# Side-chain choices in a minibinder for glutaredoxin 2

The target is glutaredoxin 2 from Gammaproteobacteria, or possibly one domain of it.

Target sequence: MNTSSTRLILYHTAGCHLCDEARQLLTRIPEITVEEVEIGDDPLLTERYGTRIPVLLQPESGLTLDWPFTLQAIQQWIGPIQ

Starting 64-residue minibinder: SRREEEKIARFISRILQRMLRQGVRLDRRLVTEISRHHIDRFFHVSDEAKERIIRMVIHTILGQ

Computed backbone of the complex, before any changes:
């Protein structure tokens, strides 16, 4: 069974309520796959993203979207889903 | 939980360690205020948990 979806990374840390809000928005977008990456255990990720979380990344393009973002902002940022 | 509080303390400490590397001087009052700011922004914790987290950060950053 083959499924095509847009892959995103969510940079987050456990217990972060803003990250919970981002997660809820992402569940409303069909045909995306989200890999969650805990940054608190990685000094480099914490240094880069710690004050910015939640942060979304499109791994193939390197484009990021910083909080705050709405459902519409995510959809516009992703563009057409192929 | 105690494990969650330790993770938060480590997260906050790394933010402050970056500030130290950038040349910001940190004393106990400033470490407390910056830690409180980030805890309040990102996490829902009781006042008691917040105090425990701040004490852990102070110990990590200032050795107190």
């Amino acid at each position: 069974m083959n499924t095509s979806s847009t892959r995103l990374i969510l940079y987050h840390t456990a217990g972060c309520h803003l990250c919970d809000e981002a997660r809820q928005l992402l569940t409303r977008i069909p045909e995306i796959t989200v890999e969650e990456v805990e940054i608190g255990d990685d000094p480099l990720l914490t240094e880069r993203y710690g004050t910015r979380i939640p942060v979304l990344l499109q791994p193939e393009s390197g484009l990021t979207l910083d909080w705050p973002f709405t459902l519409q902002a995510i959809q516009q940022w992703i563009g057409p889903i192929q | 939980s105690r494990r969650e509080e330790e993770k938060i303390a480590r997260f906050i400490s790394r933010i402050l360690q970056r500030m130290l590397r950038q040349g910001v001087r940190l004393d106990r009052r400033l470490v407390t205020e910056i830690s409180r700011h980030h805890i309040d922004r990102f996490f829902h914790v009781s006042d008691e948990a917040k105090e425990r987290i701040i004490r852990m950060v102070i110990h990590t950053i200032l050795g107190q």

The target site has three main stretches: Thr13 to Leu18, the acid-rich Ile39 to Glu47, and the loop from Gly50 to Ile53. The binder faces them with helix 1, helix 2 and the loop that follows. Every structure and binding effect here is predicted; none comes from measurement.

## Trial 1

Problem: Better, worse or tie: which prediction fits leucine in place of the binder's Glu4?

Solution: Better. In helix 1, glutamate only grazes target Gly15, whereas leucine rests against target Ala14. A nonpolar side chain probably suits that methyl group better than a charged one. This variant becomes the current lead.

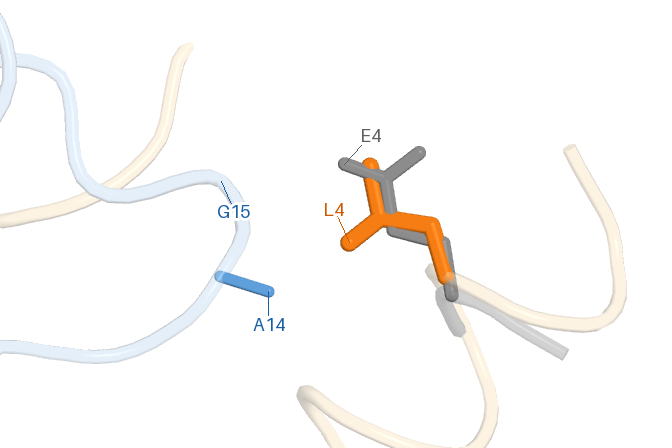
Leucine (orange) in place of Glu4 (gray), with target Ala14 and Gly15 (blue). In every panel, a dashed line is a polar contact in that particular model; a bond that most other predictions lack is treated as absent in the text.

## Trial 2

Problem: Is predicted binding weaker or stronger with arginine in place of Asp40 and leucine in place of Phe42?

Solution: Neither, so the current lead stays. Both edits lie in helix 2, where position 40 only brushes target His17 either way. Leucine keeps the backbone hydrogen bond to target His17 and contact with Ile53, but leaves Leu18 and Thr51. Binder Arg41 and His38 take up those contacts, perhaps offsetting the losses, which include bonds from binder Arg10 to target Asp41 and binder Arg41 to target Thr51.

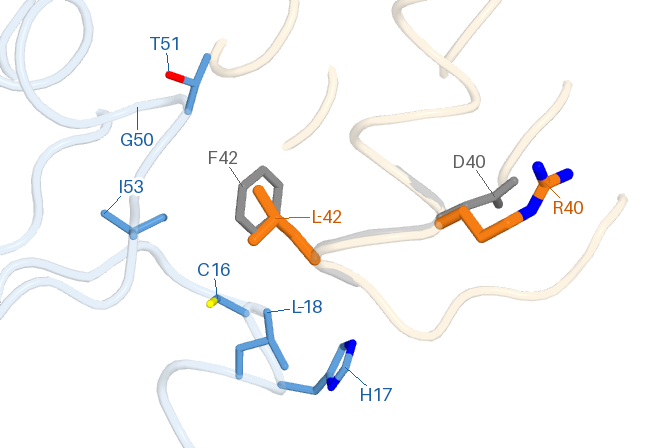
Arginine in place of Asp40 and leucine in place of Phe42, with target His17, Leu18, Thr51 and Ile53.

## Trial 3

Problem: With tyrosine in place of Leu4 and glutamine in place of His44, how does predicted affinity compare with the current lead's?

Solution: It falls far short, and both edits are dropped. Position 4 shifts from target Ala14 to Gly15, while loop position 44 still meets target His17. Binder Lys7 gains a salt bridge to target Glu38 as binder Arg10 loses its own. Leaving Ala14 may matter, but neither edit is isolated.

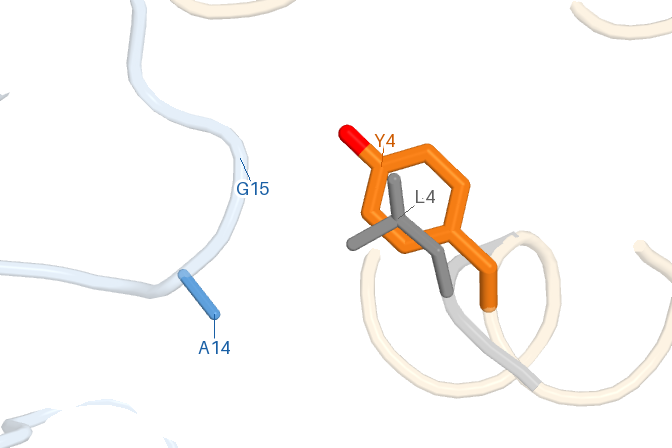
Tyrosine in place of Leu4, with target Ala14 and Gly15.

## Trial 4

Problem: Which predicted tag belongs on tyrosine in place of Phe43: better, worse or tie?

Solution: Worse, so phenylalanine stays. This loop residue covers target Thr13, Gly15 and Cys16. Tyrosine loses Thr13, and binder Arg41 loses its hydrogen bond to target Thr51. The added hydroxyl may keep the ring from seating as closely.

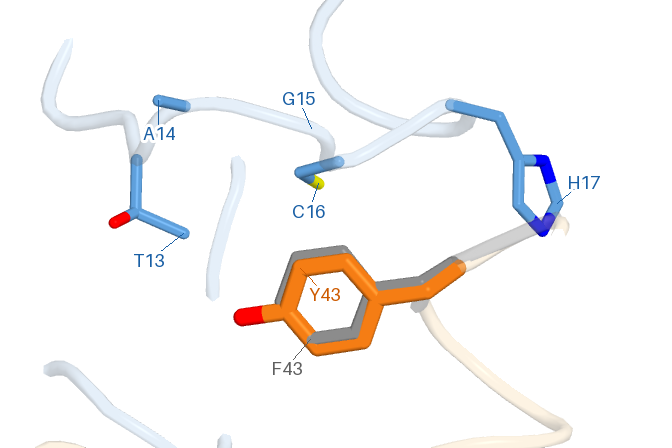
Tyrosine in place of Phe43, with target Thr13, Gly15 and Cys16.

## Trial 5

Problem: Weaker or stronger, as modelled: aspartate in place of Arg14, with leucine in place of Phe42?

Solution: Far weaker, and neither is kept. From helix 1, arginine hydrogen-bonds to the target's Gly40 backbone and lies against Pro43 and Thr46; aspartate retains only Thr46. Leucine behaves much as in trial 2. Suspicion therefore falls on aspartate, a short, negative side chain facing an acidic surface.

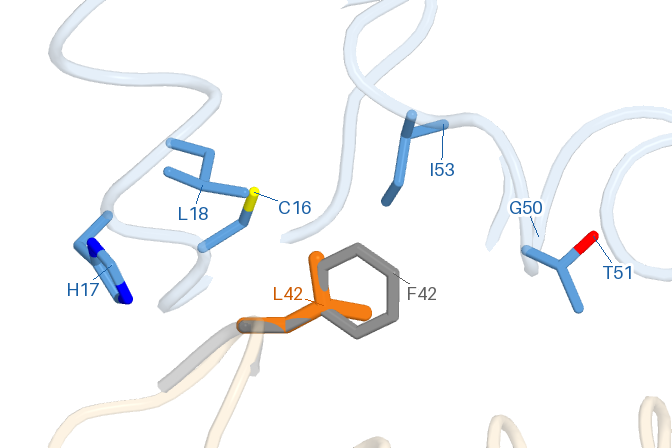
Leucine in place of Phe42, with target His17, Leu18, Thr51 and Ile53.

## Trial 6

Problem: How does computed affinity fare with asparagine in place of Phe11 and tyrosine in place of His44?

Solution: It falls far below that of the current lead, which stays. In helix 1, Phe11 nestles among target Thr13, Ile39, Thr46, Gly50 and Ile53, while binder His44 meets target His17. The variant cannot be placed reliably, so its contacts are unknown. Trading a well-packed ring for a small polar amide is a plausible cause, though the other edit may contribute.

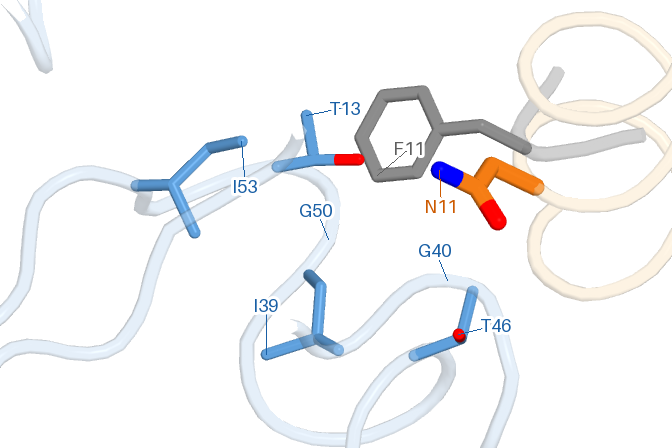
Asparagine in place of Phe11, with target Thr13, Ile39, Thr46 and Ile53.

## Trial 7

Problem: Is alanine in place of Arg41 predicted to be better, worse or a tie?

Solution: Far worse, so arginine stays. This helix 2 position keeps its backbone hydrogen bond to target His17 but loses the bond to the target's Thr51 backbone. The side chain evidently matters, yet trial 2 loses that same bond and ties, so the bond alone hardly explains the drop.

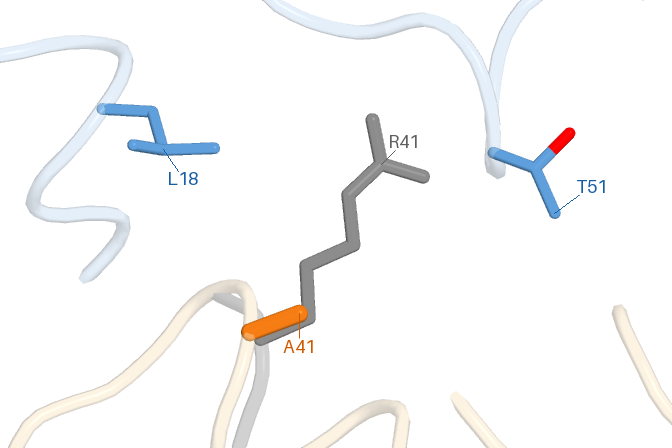
Alanine in place of Arg41, with target Leu18 and Thr51.

## Trial 8

Problem: Should we expect weaker or stronger binding with histidine in place of Arg10 and serine in place of Ile15?

Solution: Far weaker, by prediction, and both are dropped. In helix 1, Arg10 forms a salt bridge with target Asp41, and Ile15 leans on target Thr51. No dependable arrangement emerges for the variant. Histidine is mostly uncharged and serine offers little nonpolar surface, so either could contribute.

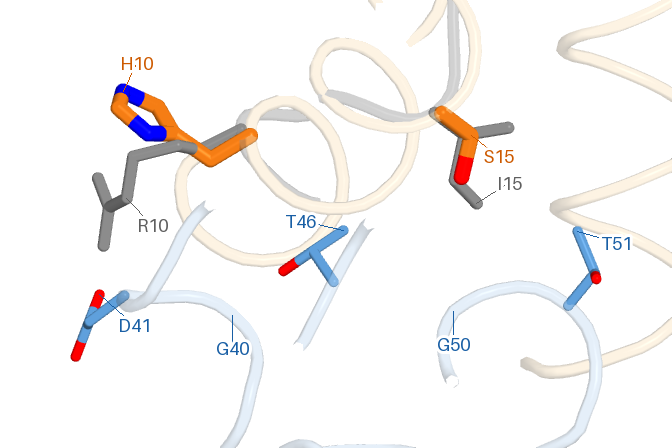
Histidine in place of Arg10 and serine in place of Ile15, with target Asp41 and Thr51.

## Trial 9

Problem: Where does predicted affinity stand with isoleucine in place of Phe11 and tryptophan in place of Phe43?

Solution: Far behind the current lead's, so both phenylalanines stay. Isoleucine keeps target Thr13 and Thr46 and adds Gly40, but loses Ile39, Gly50 and Ile53. Tryptophan trades contact with target Cys16 for a hydrogen bond to the Ala14 backbone. Lost hydrophobic packing may outweigh the gains, including a salt bridge from binder Lys7 to target Glu38.

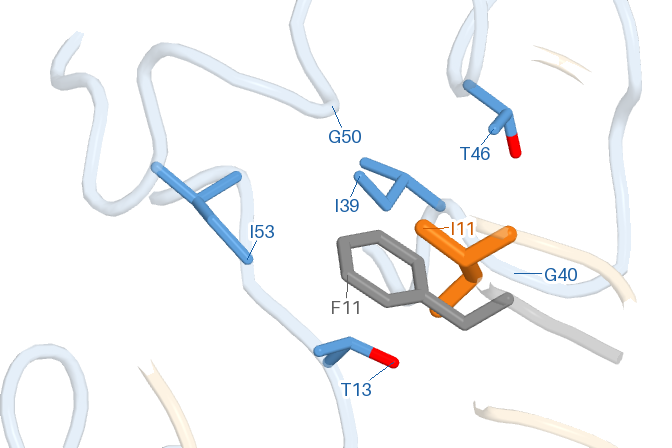
Isoleucine in place of Phe11, with target Ile39, Gly40, Gly50 and Ile53.

## Trial 10

Problem: Better, worse or tie: what is computed for asparagine in place of both Arg21 and His44?

Solution: A tie, leaving the current lead unchanged. Position 21, in helix 1, loses its salt bridge to target Glu47. Position 44 goes from resting on target His17 to skimming it and Gly15. Neither original contact seems essential, perhaps because water competes well for such polar groups.

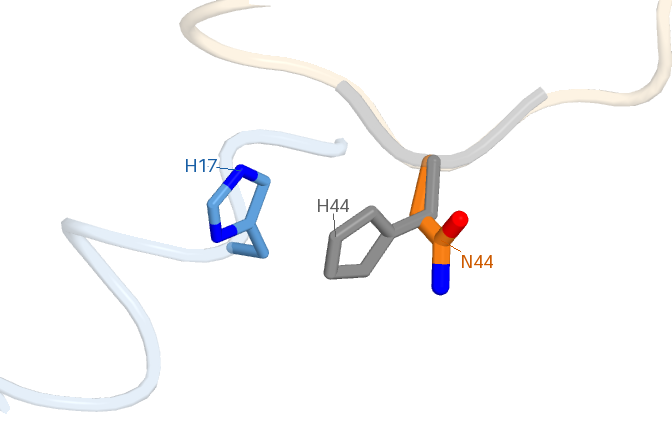
Asparagine in place of His44, with target His17.

## Trial 11

Problem: Weaker or stronger in prediction: the binder with leucine in place of Phe42 and arginine in place of His44?

Solution: Stronger, and both edits enter the current lead. Arginine lies against target His17, as histidine does. Leucine again keeps target His17 and Ile53, leaving Leu18 and Thr51 to binder Arg41 and His38. Binder Ile15 gains target Gly50, while the bonds to target Asp41 and Thr51 disappear. Since trial 2 shows similar repacking and only ties, the contacts do not fully explain the gain, and the credit belongs to the pair.

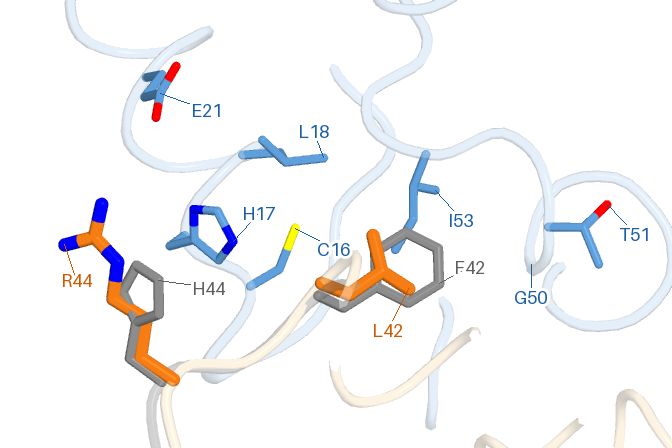
Leucine in place of Phe42 and arginine in place of His44, with target His17, Leu18, Glu21 and Ile53.

## Trial 12

Problem: How does modelled affinity compare with glutamine in place of Asp40 and tyrosine in place of Leu42?

Solution: It falls short, and the current lead stays. Position 40 still hardly reaches target His17. Tyrosine adds packing with target Leu18 and Thr51 and hydrogen bonds to the Gly50 and Thr51 backbones, and binder Arg10 regains its salt bridge. However, binder Ile15, His38 and Arg41 lose their recently gained packing. The larger ring may displace its neighbors, and burying a hydroxyl has a cost.

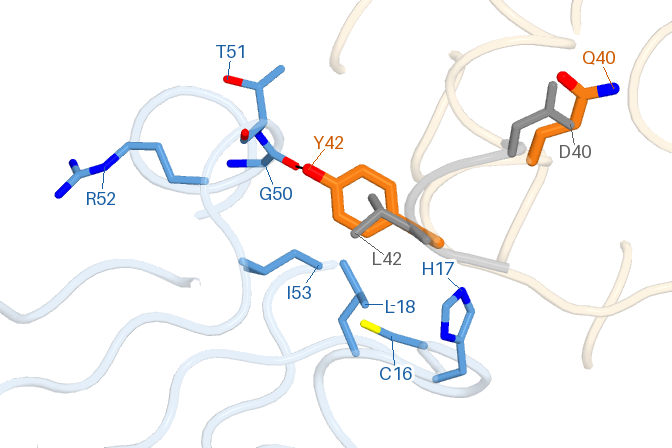
Glutamine in place of Asp40 and tyrosine in place of Leu42, with target His17, Leu18, Gly50 and Thr51.

## Trial 13

Problem: Which prediction fits tyrosine in place of Arg18 with histidine in place of Arg44: better, worse or tie?

Solution: Tie, and neither is carried forward. In helix 1, tyrosine preserves packing against target Glu47 but lacks arginine's hydrogen bond to its backbone. Position 44 still meets target His17. Both edits may be neutral, or their effects may cancel.

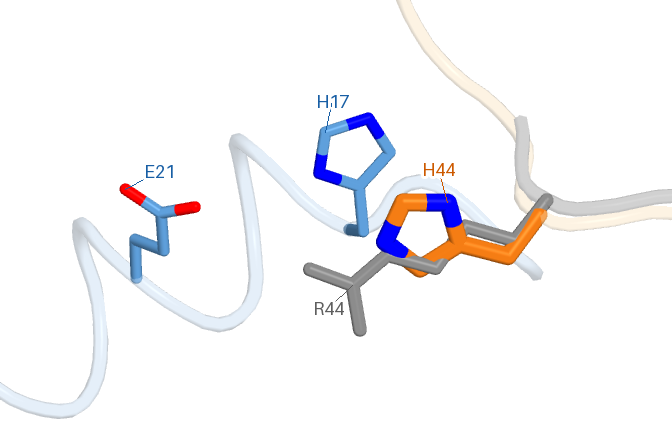
Histidine in place of Arg44, with target His17 and Glu21.

## Trial 14

Problem: Is computed binding weaker or stronger with proline in place of Arg14 and isoleucine in place of Phe43?

Solution: Far weaker, so both are dropped. In the current lead, Arg14 lies against target Pro43 and Thr46, and Phe43 covers target Thr13, Gly15 and Cys16. The variant's placement is too uncertain to read. Proline could disrupt helix 1, and branched isoleucine may substitute poorly for a flat ring.

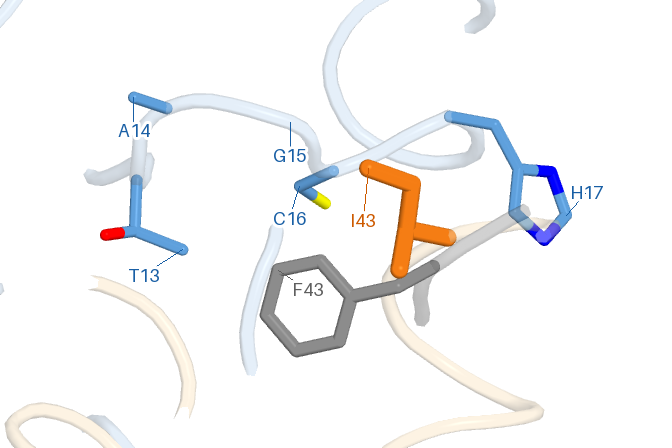
Isoleucine in place of Phe43, with the variant laid onto the earlier design's pose beside target Thr13, Gly15 and Cys16.

## Trial 15

Problem: With phenylalanine in place of Leu4, how does expected affinity compare with the current lead's?

Solution: It matches closely, and leucine stays. Contact moves from target Ala14 to Gly15, and binder Phe11 gains target Gly40. Tyrosine makes the same move to Gly15 in trial 3, so leaving Ala14 probably cannot explain that loss alone.

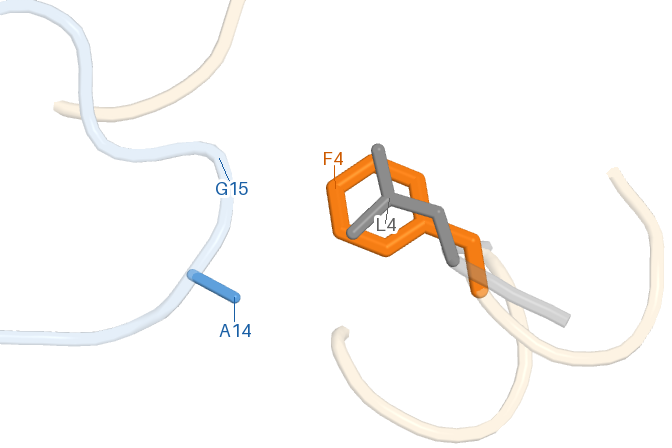
Phenylalanine in place of Leu4, with target Ala14 and Gly15.

## Trial 16

Problem: Better, worse or tie: what is predicted for tyrosine in place of both Arg14 and Arg18?

Solution: Better, and both are kept. Tyr14 extends arginine's contact with target Pro43 and Thr46 across Gly40, Asp41 and Asp42. Tyr18 stays against target Glu47 without the hydrogen bond. Binder Leu4 adds target Gly15, binder Phe11 adds target Gly40, and binder Arg10 recovers its salt bridge. A ring lying broadly along the target loop may explain the gain, although Tyr14 is never tested alone.

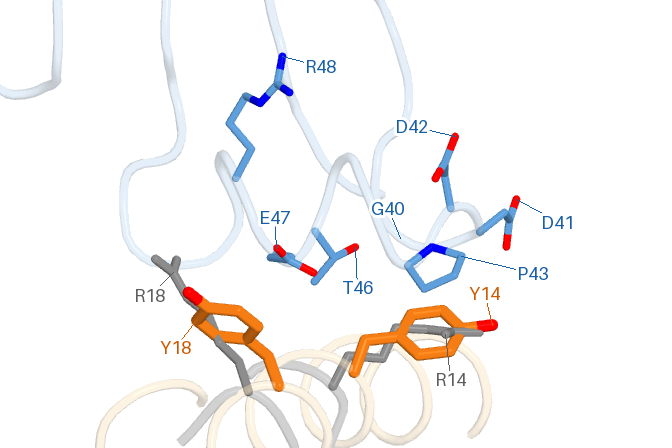
Tyrosine in place of Arg14 and Arg18, with target Gly40 to Pro43, Thr46 and Glu47.

## What the target wants

The best design comes from trial 16. It carries Leu4, Tyr14, Tyr18, Leu42 and Arg44, and is predicted to bind far better than the start, with a confidently modelled interface.

Final sequence: SRRLEEKIARFISYILQYMLRQGVRLDRRLVTEISRHHIDRLFRVSDEAKERIIRMVIHTILGQ

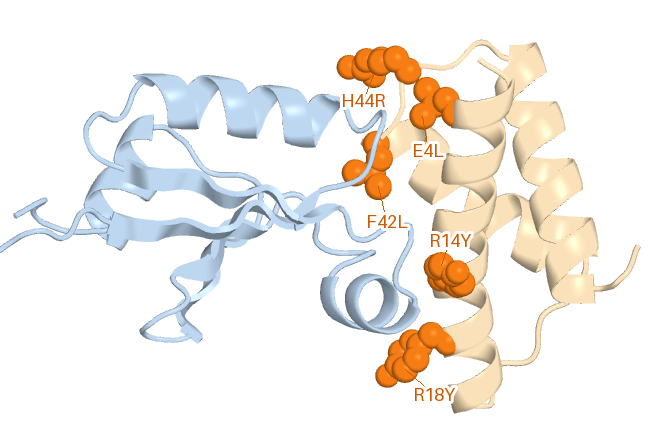
The final complex, with the target pale blue, the binder pale orange and side chains that differ from the start as orange spheres.

The predictions favor a binder built around Phe11, reaching target Ile39 and Ile53; Phe43, covering the target loop around Gly15; and Arg41, which ends up against target Leu18 and hydrogen-bonded to His17 and the Ile53 backbone. Around these, they favor nonpolar leucine or phenylalanine at binder position 4, Leu42 paired with Arg44, and tyrosines together at 14 and 18. Binder Arg10 and Ile15 look worth keeping, though they are only tested jointly, while positions 21 and 40 seem more forgiving.

The predictions disfavor alanine at binder position 41 and tyrosine at 43. Less certainly, because the edits come in pairs, they disfavor smaller side chains at 11, aspartate or proline at 14, tyrosine at 4 or 42, and tryptophan or isoleucine at 43. Extra hydrogen bonds do not appear to pay when they come at the expense of packing.